Designing a minibinder for an AcrR family transcriptional regulator

A leucine on one helix of the target lies at the middle of this site, surrounded by alanines, prolines and a threonine, with arginines and glutamates toward the rim. The target is an AcrR family transcriptional regulator from Microbacteriaceae, and its partner here is a helical minibinder of 89 residues. All structures and binding outcomes below come from computation, and none has been measured.

Target sequence: MTTLTPAADRLLQSASRLFCQEGIRPVGIDRILADAGVAKATLYQAFGSKEALIVAHLERRDMADRQAYRAHIASIPAGPARLLASFTLAARRTAADGFIGCVYLNALNEFPEPDEPIGRAVRQHRDWVQEQWRDAVSARDDAERIIAEAQVAYDGGLLGSKVEHSPAPIELAGEIVRTRLAAAI

Starting binder sequence: SSDERRKILQEMVKELYELFDELYKVADSDEDKELVEIAKDSFNDYYDIFIKKSMDDLDEDTFEFFKEILEDSRDALKKLLKELKKKQS

Computed backbone of the complex, before any changes:
């Protein structure tokens, strides 16, 4: 990650907070600048555009999510328990105050074009997650099918937990995947 | 039987929690204590979400799935315990 100046870092922090609280499109540049206490020139010099700031927000979240996953699995043996760790980590996050859904799916809901910079940032995160899962189930002949099923369950569980304000849907999604992993091929 | 499989897993889970307690006692730096706490928290989540609920009707496939994971976890924690004890000497 490129080192940001203190002003650029404050701008990104303010943007991230506002985006998570209110959605991305309703939050204008002037409001982010005012909240962060930085000049408009800082935005253009550090990021270039609101779109680039949104991408930076998603990338910072992706870096944090990767770090959290690595810490979560550091003591978990290689194998399918590491795939299930995505669901236990997600359940922990859905139980925390302020959960308003998957940051990446929420962004796609506002910016649905998959080949634009925001869509590419979302896909980059999802590709990384699936690479972790692929590593976790690499010994199985049906690994690619399991990864596809896990992604459907993970997305649906996070949406269900957003709707229900509860970790129960993502926990159920994890149990569906665990049952699939335990079943003989 | 499901009852026999449940008792085996319960003993393995008990062994893991005893290992976490021992790891915490042996850890003497803030960094090592934090490592042990993270590992225990990760296992707590796994137990609460997956293992605990499966104990009532534990079929052979589910039993073998958990048994392998718990055995690997035990081996990893015993290795960590040896490493932490070396730091004390």
């Amino acid at each position: 990650m490129t080192t940001l100046t203190p002003a650029a870092d404050r701008l990104l922090q303010s943007a991230s907070r506002l985006f998570c609280q209110e959605g991305i499109r309703p939050v204008g540049i002037d409001r982010i600048l005012a909240d962060a206490g930085v000049a408009k020139a800082t935005l253009y010099q550090a990021f270039g555009s609101k779109e680039a700031l949104i991408v930076a927000h998603l990338e910072r979240r992706d870096m944090a999510d990767r770090q959290a996953y690595r810490a979560h699995i550091a003591s978990i043996p290689a194998g399918p328990a590491r795939l299930l760790a995505s669901f236990t980590l997600a359940a922990r996050r859905t139980a925390a105050d302020g959960f308003i859904g998957c940051v990446y799916l929420n962004a796609l809901n506002e910016f649905p074009e998959p080949d634009e910079p925001i869509g590419r940032a979302v896909r980059q995160h999802r590709d990384w997650v699936q690479e972790q899962w692929r590593d976790a189930v690499s010994a199985r002949d049906d690994a690619e099918r399991i990864i596809a099923e896990a992604q459907v369950a993970y997305d649906g569980g996070l949406l269900g937990s957003k709707v229900e304000h509860s970790p129960a849907p993502i926990e159920l999604a994890g149990e569906i995947v665990r049952t699939r992993l335990a079943a003989a091929i | 039987s499901s009852d026999e499989r449940r008792k085996i897993l319960q003993e393995m889970v008990k062994e893991l929690y005893e290992l976490f307690d021992e790891l915490y006692k042996v850890a003497d730096s803030d960094e090592d204590k934090e490592l042990v706490e993270i590992a225990k928290d990760s296992f707590n989540d796994y137990y609460d979400i997956f293992i605990k609920k499966s104990m009532d009707d534990l079929d052979e496939d589910t039993f073998e799935f958990f048994k392998e994971i718990l055995e690997d976890s035990r081996d990893a924690l015993k290795k960590l315990l040896k490493e932490l004890k070396k730091k004390q000497s």

That leucine is target L84. In the starting model it meets Y46 and F50 from the binder's second helix and F65 from its third. Around them, binder S42 hydrogen bonds to target H72, while binder D45 and K53 form salt bridges with target R92 and E171, respectively. Each trial makes substitutions in the best binder so far, called the reference, which at first is the starting design.

Q: In trial 1, would a binder with D45->T, Y46->E, S54->Y and D72->I be expected to bind less well than the reference?

A: Yes, much weaker binding is predicted. In the reference, D45 rests on target T88 and pairs with target R92, and Y46 covers target L84. The variant cannot be placed reliably. Threonine gives up the salt bridge's charge and glutamate brings a charge to a leucine, both plausible costs, although the four substitutions cannot be separated.

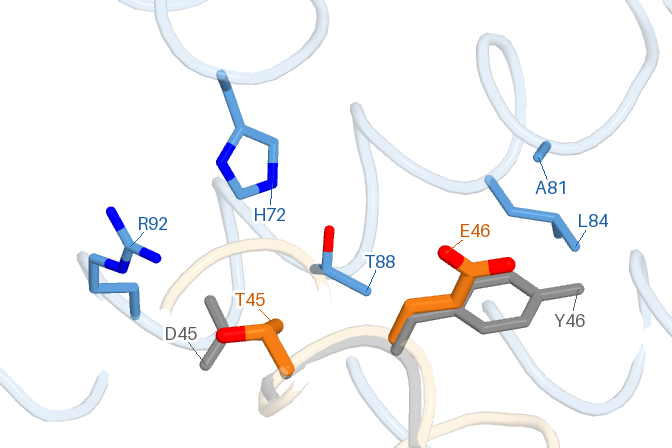
D45->T and Y46->E overlaid on the reference pose near target L84, T88 and R92, with old side chains gray, new ones orange and target residues blue. Only one of the repeated predictions is pictured each time, with dashes for its possible hydrogen bonds; the text counts only contacts that most of the models share.

Q: In trial 2, do K25->N, A39->G, Y46->L and I49->M favour binding or disfavour it?

A: They are predicted to disfavour it strongly, leaving no dependable pose. The main contacts at stake are those of Y46 with target L84 and of I49 with target T88 and E171. Leucine at 46 is hydrophobic, but may be too short to replace an aromatic ring.

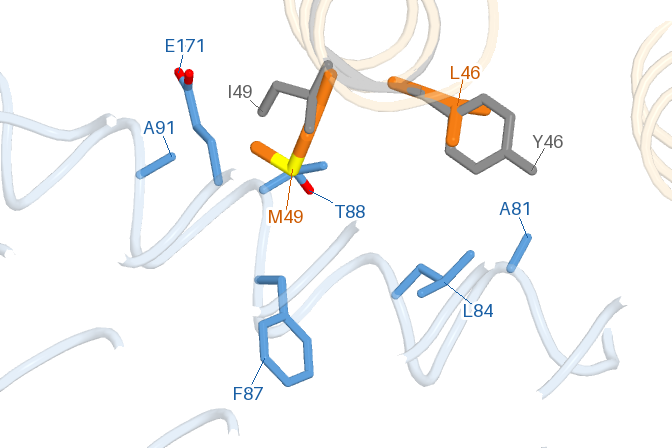
I49->M and Y46->L overlaid on the reference pose, with target L84, F87, T88 and E171.

Q: In trial 3, is the binder predicted to bind better with I38->M, Y46->N, T62->S and F66->V?

A: No, far worse in the model, and its position becomes uncertain. I38 and T62 only graze the target in the reference, whereas Y46 and F66 lie against target L84 and R178, respectively. Removing both rings probably costs useful packing surface.

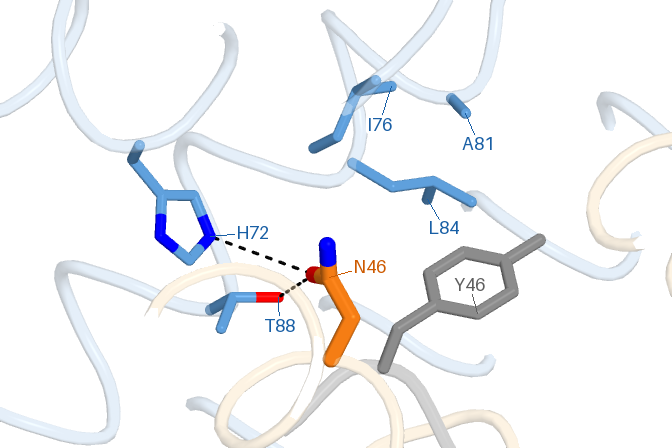
Y46->N with target H72, A81, L84 and T88.

Q: In trial 4, is the effect of I8->T and D41->E on computed affinity enhancing, neutral or detrimental?

A: Neutral, by prediction, so the reference stays. Binder position 8 has no lasting contact before or after. Position 41 keeps its negative charge and only brushes target R92, even with glutamate's extra length.

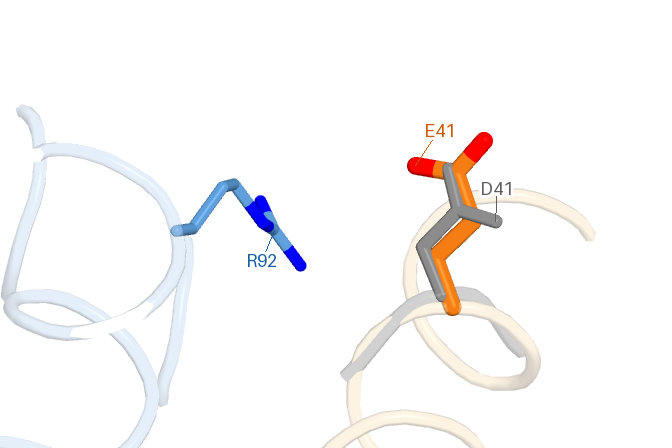
D41->E beside target R92.

Q: In trial 5, would weaker binding be expected with T62->V and I69->L?

A: Yes, far weaker binding is predicted. Yet binder position 62 still skims target R178 and A182, and position 69 still sits on target A81. The variant even adds contacts, from binder Y46, K53 and S54 to target A81, E175 and R178, respectively. The contacts do not explain this result, a reminder that more of them need not mean a better design.

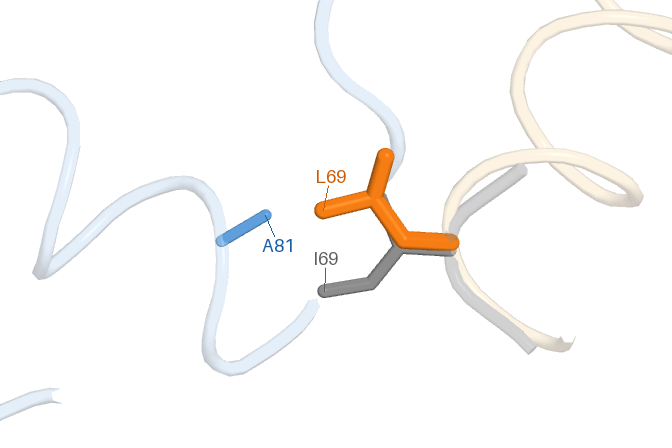
I69->L beside target A81.

Q: In trial 6, do D41->W and K53->Y favour binding or disfavour it?

A: They heavily disfavour it in the model, which finds no convincing placement. Tyrosine cannot reproduce the salt bridge from K53 to target E171, and tryptophan puts a bulky ring where an acid lay near target R92. Either could be responsible.

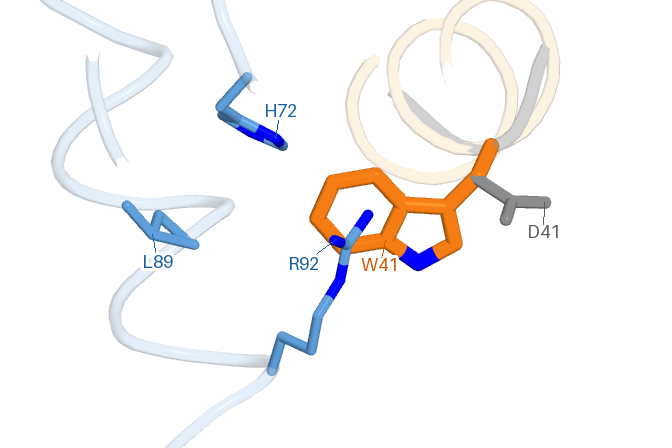
D41->W overlaid on the reference pose, with target H72, L89 and R92.

Q: In trial 7, is modelled binding better with D41->W, I49->M, T62->I and S73->K?

A: No, it is predicted to be much worse, with no trustworthy pose. Of the replaced residues, only I49 has substantial contacts, with target T88 and E171. D41->W recurs from the previous trial, which casts suspicion on it without isolating it.

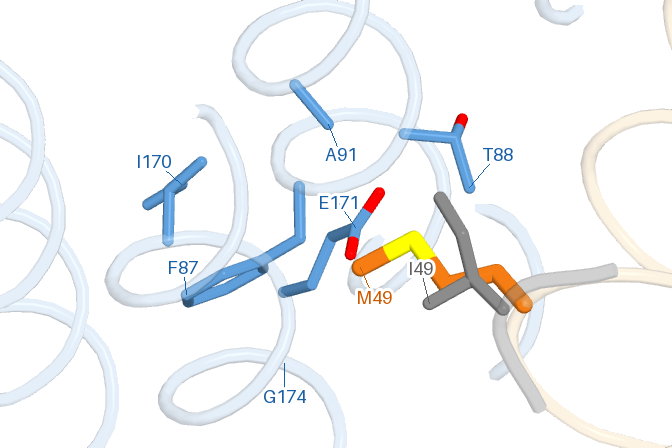
I49->M with target F87, T88, I170 and E171.

Q: In trial 8, how would you classify I38->Y, D45->H, F50->I and S54->P: enhancing, neutral or detrimental?

A: Severely detrimental to computed affinity, and the pose is unresolved. Reference F50 spans two target helices, touching L84 and T88 on one and G174, E175 and R178 on the other. Isoleucine may not bridge that gap. The acid facing target R92 also disappears, and proline may distort the binder's second helix.

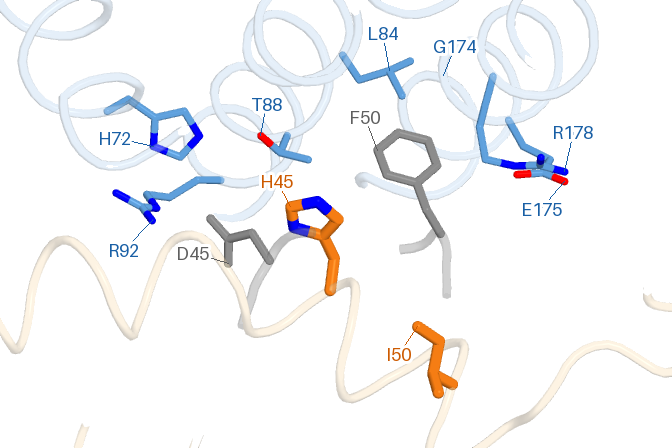
D45->H and F50->I overlaid on the reference pose, with target L84, T88, R92 and R178.

Q: In trial 9, would the Y46->F and I49->M variant be expected to bind less well than the reference?

A: No, better binding is predicted, and this becomes the reference. F46 keeps target L84 and adds target A81. M49 keeps target T88 and E171 and reaches target F87, while binder F50 loses its contact with target E175.

A ring without its hydroxyl probably suits the nonpolar alanine and leucine, and flexible methionine can extend farther than branched isoleucine. The credit belongs to the pair. Notice that I49->M also appears in trials 2 and 7, so a poor combination does not rule out each of its members.

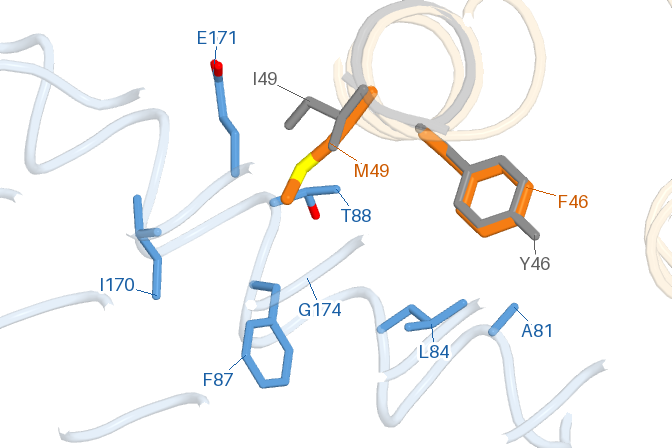
I49->M and Y46->F with target A81, L84, F87, T88 and E171.

Q: In trial 10, do I38->L, D41->E, F50->A and D72->N favour binding or disfavour it?

A: They are expected to disfavour it greatly, and no reliable pose emerges. Alanine removes the ring that lies against target L84, T88, G174 and R178, probably leaving a hollow. That seems a likelier cause than D41->E, which is tolerated in trial 4.

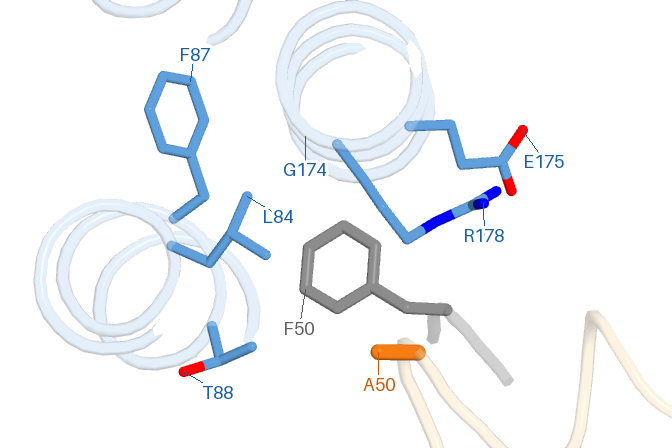
F50->A with target L84, T88, G174 and R178.

Q: In trial 11, does the binder do better with A39->I, D45->E, T62->S and F65->H?

A: No, modelled binding is far worse, and the placement is doubtful. Reference F65 nestles among target P80, L84, R178, L181 and A182. Smaller, more polar histidine may be a poor match for this largely hydrophobic patch, though the other substitutions could contribute.

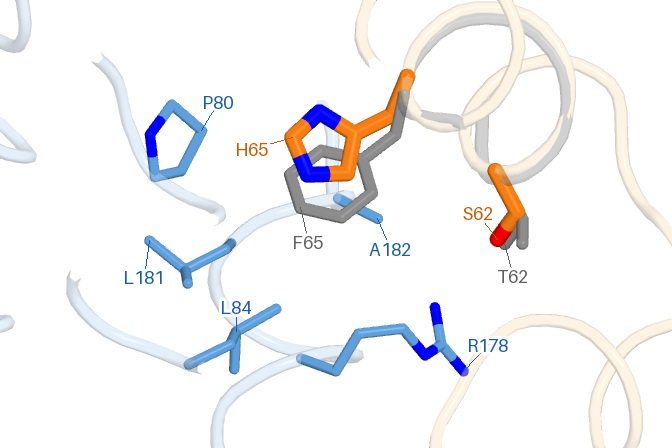
F65->H and T62->S overlaid on the reference pose, with target P80, L84, R178, L181 and A182.

Q: In trial 12, are I38->M and I69->Y enhancing, neutral or detrimental?

A: Neutral for predicted affinity, so neither is kept. M38 settles against target A71, which isoleucine only grazed, and Y69 retains target A81 while reaching target P77. These positions seem to have room for longer side chains, but the extra contact brings no clear gain.

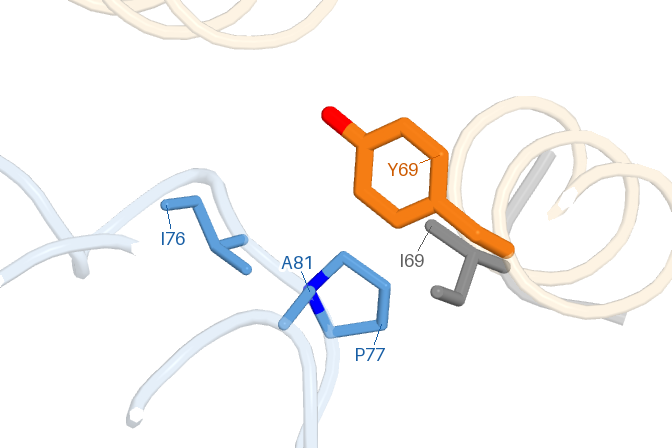
I69->Y with target I76, P77 and A81.

Q: In trial 13, would weaker binding be expected with S42->K, F50->Y, S54->A and D61->S?

A: Yes, a large loss is predicted, with no settled pose. Long lysine is unlikely to preserve the hydrogen bonds from S42 to target H72, and tyrosine adds a hydroxyl to the closely surrounded ring at 50. S54 and D61 have only marginal contacts to lose.

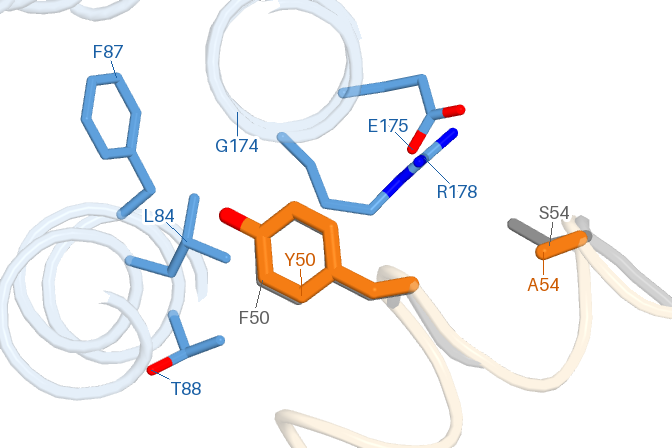
F50->Y and S54->A overlaid on the reference pose, with target L84, T88, G174 and R178.

Q: In trial 14, do F50->N and S73->D favour binding or disfavour it?

A: They sharply disfavour predicted binding, and the variant's contacts cannot be read with confidence. S73 only brushes target P77 in the reference. The more probable cause is the small polar amide replacing F50 between the two target helices.

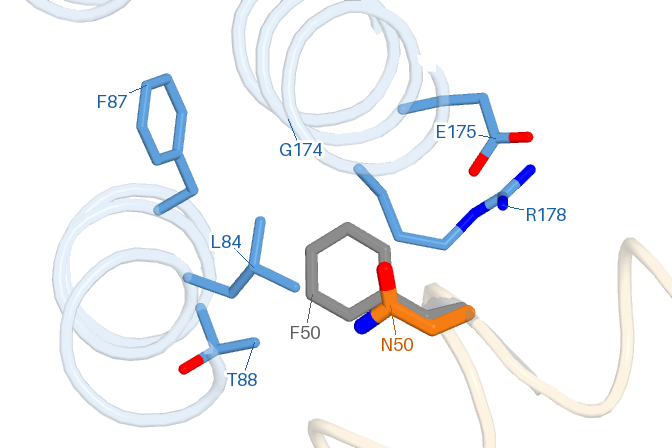
F50->N overlaid on the reference pose, with target L84, T88, G174 and R178.

Q: In trial 15, is predicted binding better with F50->Y and F65->Y?

A: No, it is computed to be far worse, without a credible pose. Both reference rings touch target L84 and R178, and each gains only a hydroxyl. A buried hydroxyl needs space and a hydrogen bond partner, and at least one of these sites may fail to provide them.

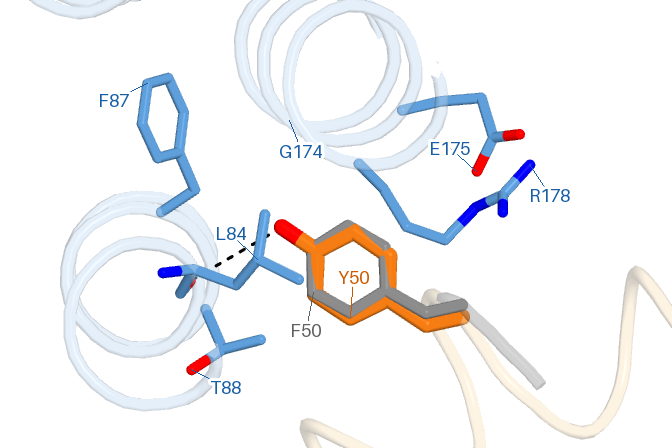
F50->Y with target L84, F87, G174 and R178.

Q: In trial 16, how would you classify D45->W, M49->A, F66->L and I69->V: enhancing, neutral or detrimental?

A: Highly detrimental in the prediction, with the binder's placement unclear. Tryptophan cannot form the salt bridge to target R92. The other three substitutions shrink side chains that reach target F87, R178 and A81, respectively, so several losses may add up.

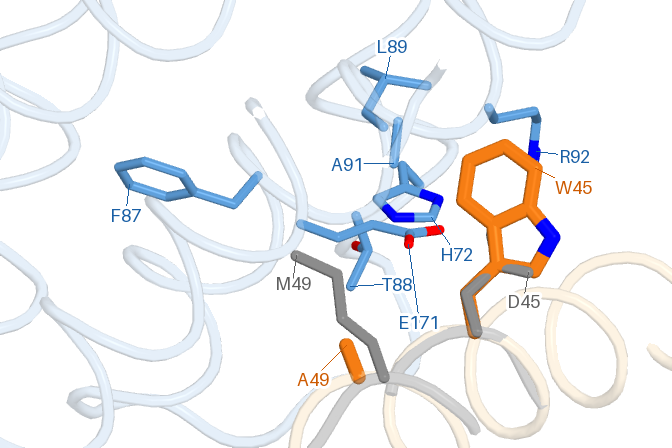
M49->A and D45->W overlaid on the reference pose, with target F87, T88, R92 and E171.

Q: In trial 17, would a binder with D45->L, F50->L, F65->H and D72->G be expected to bind less well?

A: Yes, much weaker binding is predicted, in a different pose. L50 and H65 have no lasting target contact, L45 moves from target T88 and R92 to target P80 and I185, and G72 leaves target P77 to graze target R82. This suggests that the replaced residues, perhaps chiefly the phenylalanines, help set the binder's orientation.

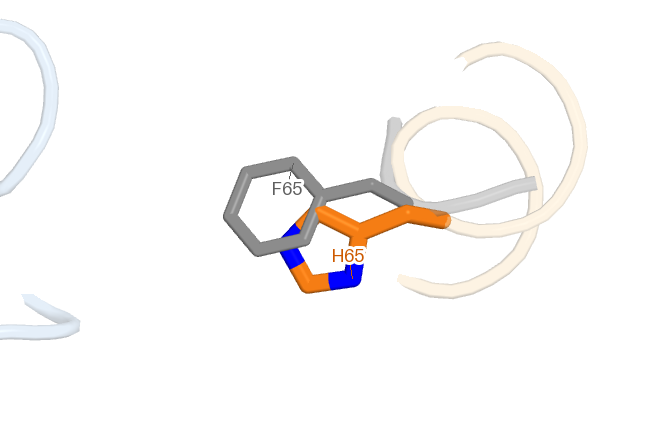
F65->H, with the reference binder overlaid on the variant's pose.

Q: In trial 18, do L35->K, A39->G, D61->N and A76->H favour binding or disfavour it?

A: They are predicted to favour it, and all four are kept. Binder A76 has no steady contact, but H76 hydrogen bonds to the backbone of target A74 and lies along the target loop of S75, I76 and P77. G39 forms a backbone hydrogen bond to target S75, which alanine only skimmed. K35 makes no steady contact and N61 remains marginal. Elsewhere, binder F20, I38 and S42 gain packing against target S75, A71 and H72, respectively.

Histidine offers both a flat face and hydrogen bonding, and losing the methyl at 39 may let the loop come closer. Neither effect is isolated, and A39->G also belongs to the poorly faring variant of trial 2.

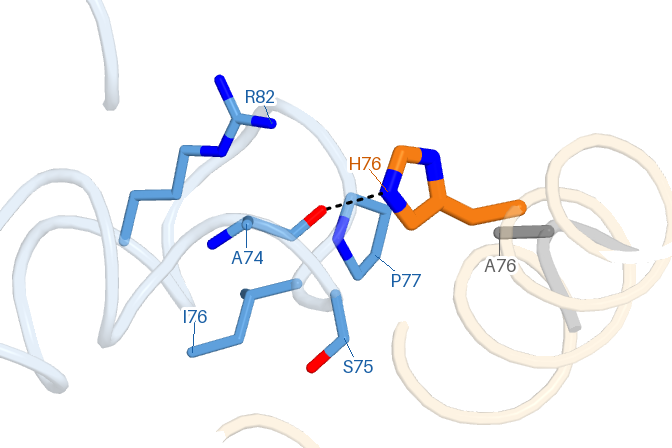
Binder A76->H with target A74, S75, I76 and P77.

This variant is the best design overall, with a confidently modelled interface and far better predicted binding than the start. It carries L35->K, A39->G, Y46->F, I49->M, D61->N and A76->H.

Final binder sequence: SSDERRKILQEMVKELYELFDELYKVADSDEDKEKVEIGKDSFNDFYDMFIKKSMDDLDENTFEFFKEILEDSRDHLKKLLKELKKKQS

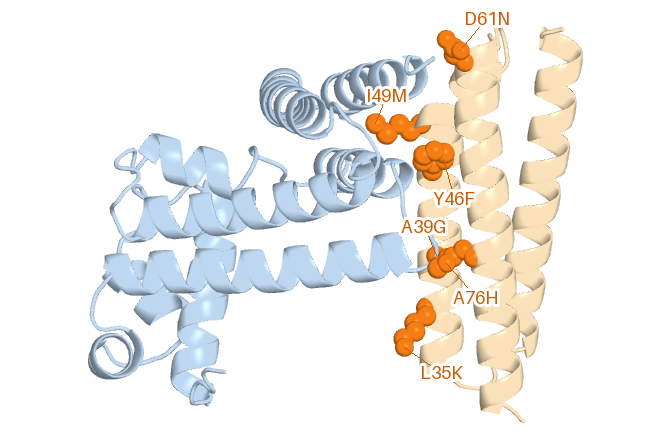
The whole final complex, with the target pale blue, the binder pale orange and side chains that differ from the start as orange spheres.

For this target, the predictions favour a hydrophobic centre: phenylalanines at binder positions 46, 50 and 65 around target L84, with methionine at 49 reaching target F87. Binder F66 and I69 extend that surface over target R178 and A81.

At the rim, the favoured design keeps an acid at binder 45 for target R92, a lysine at 53 for target E171 and a serine at 42 for target H72. Against the target loop from S75 to P77, it combines glycine at 39 with histidine at 76.

The predictions discourage small or polar replacements for the central rings, tyrosine at binder 50, and giving up either salt bridge, while binder positions 38 and 69 show some tolerance. Because every trial combines substitutions, these preferences are inferences from combinations, and each would need testing alone.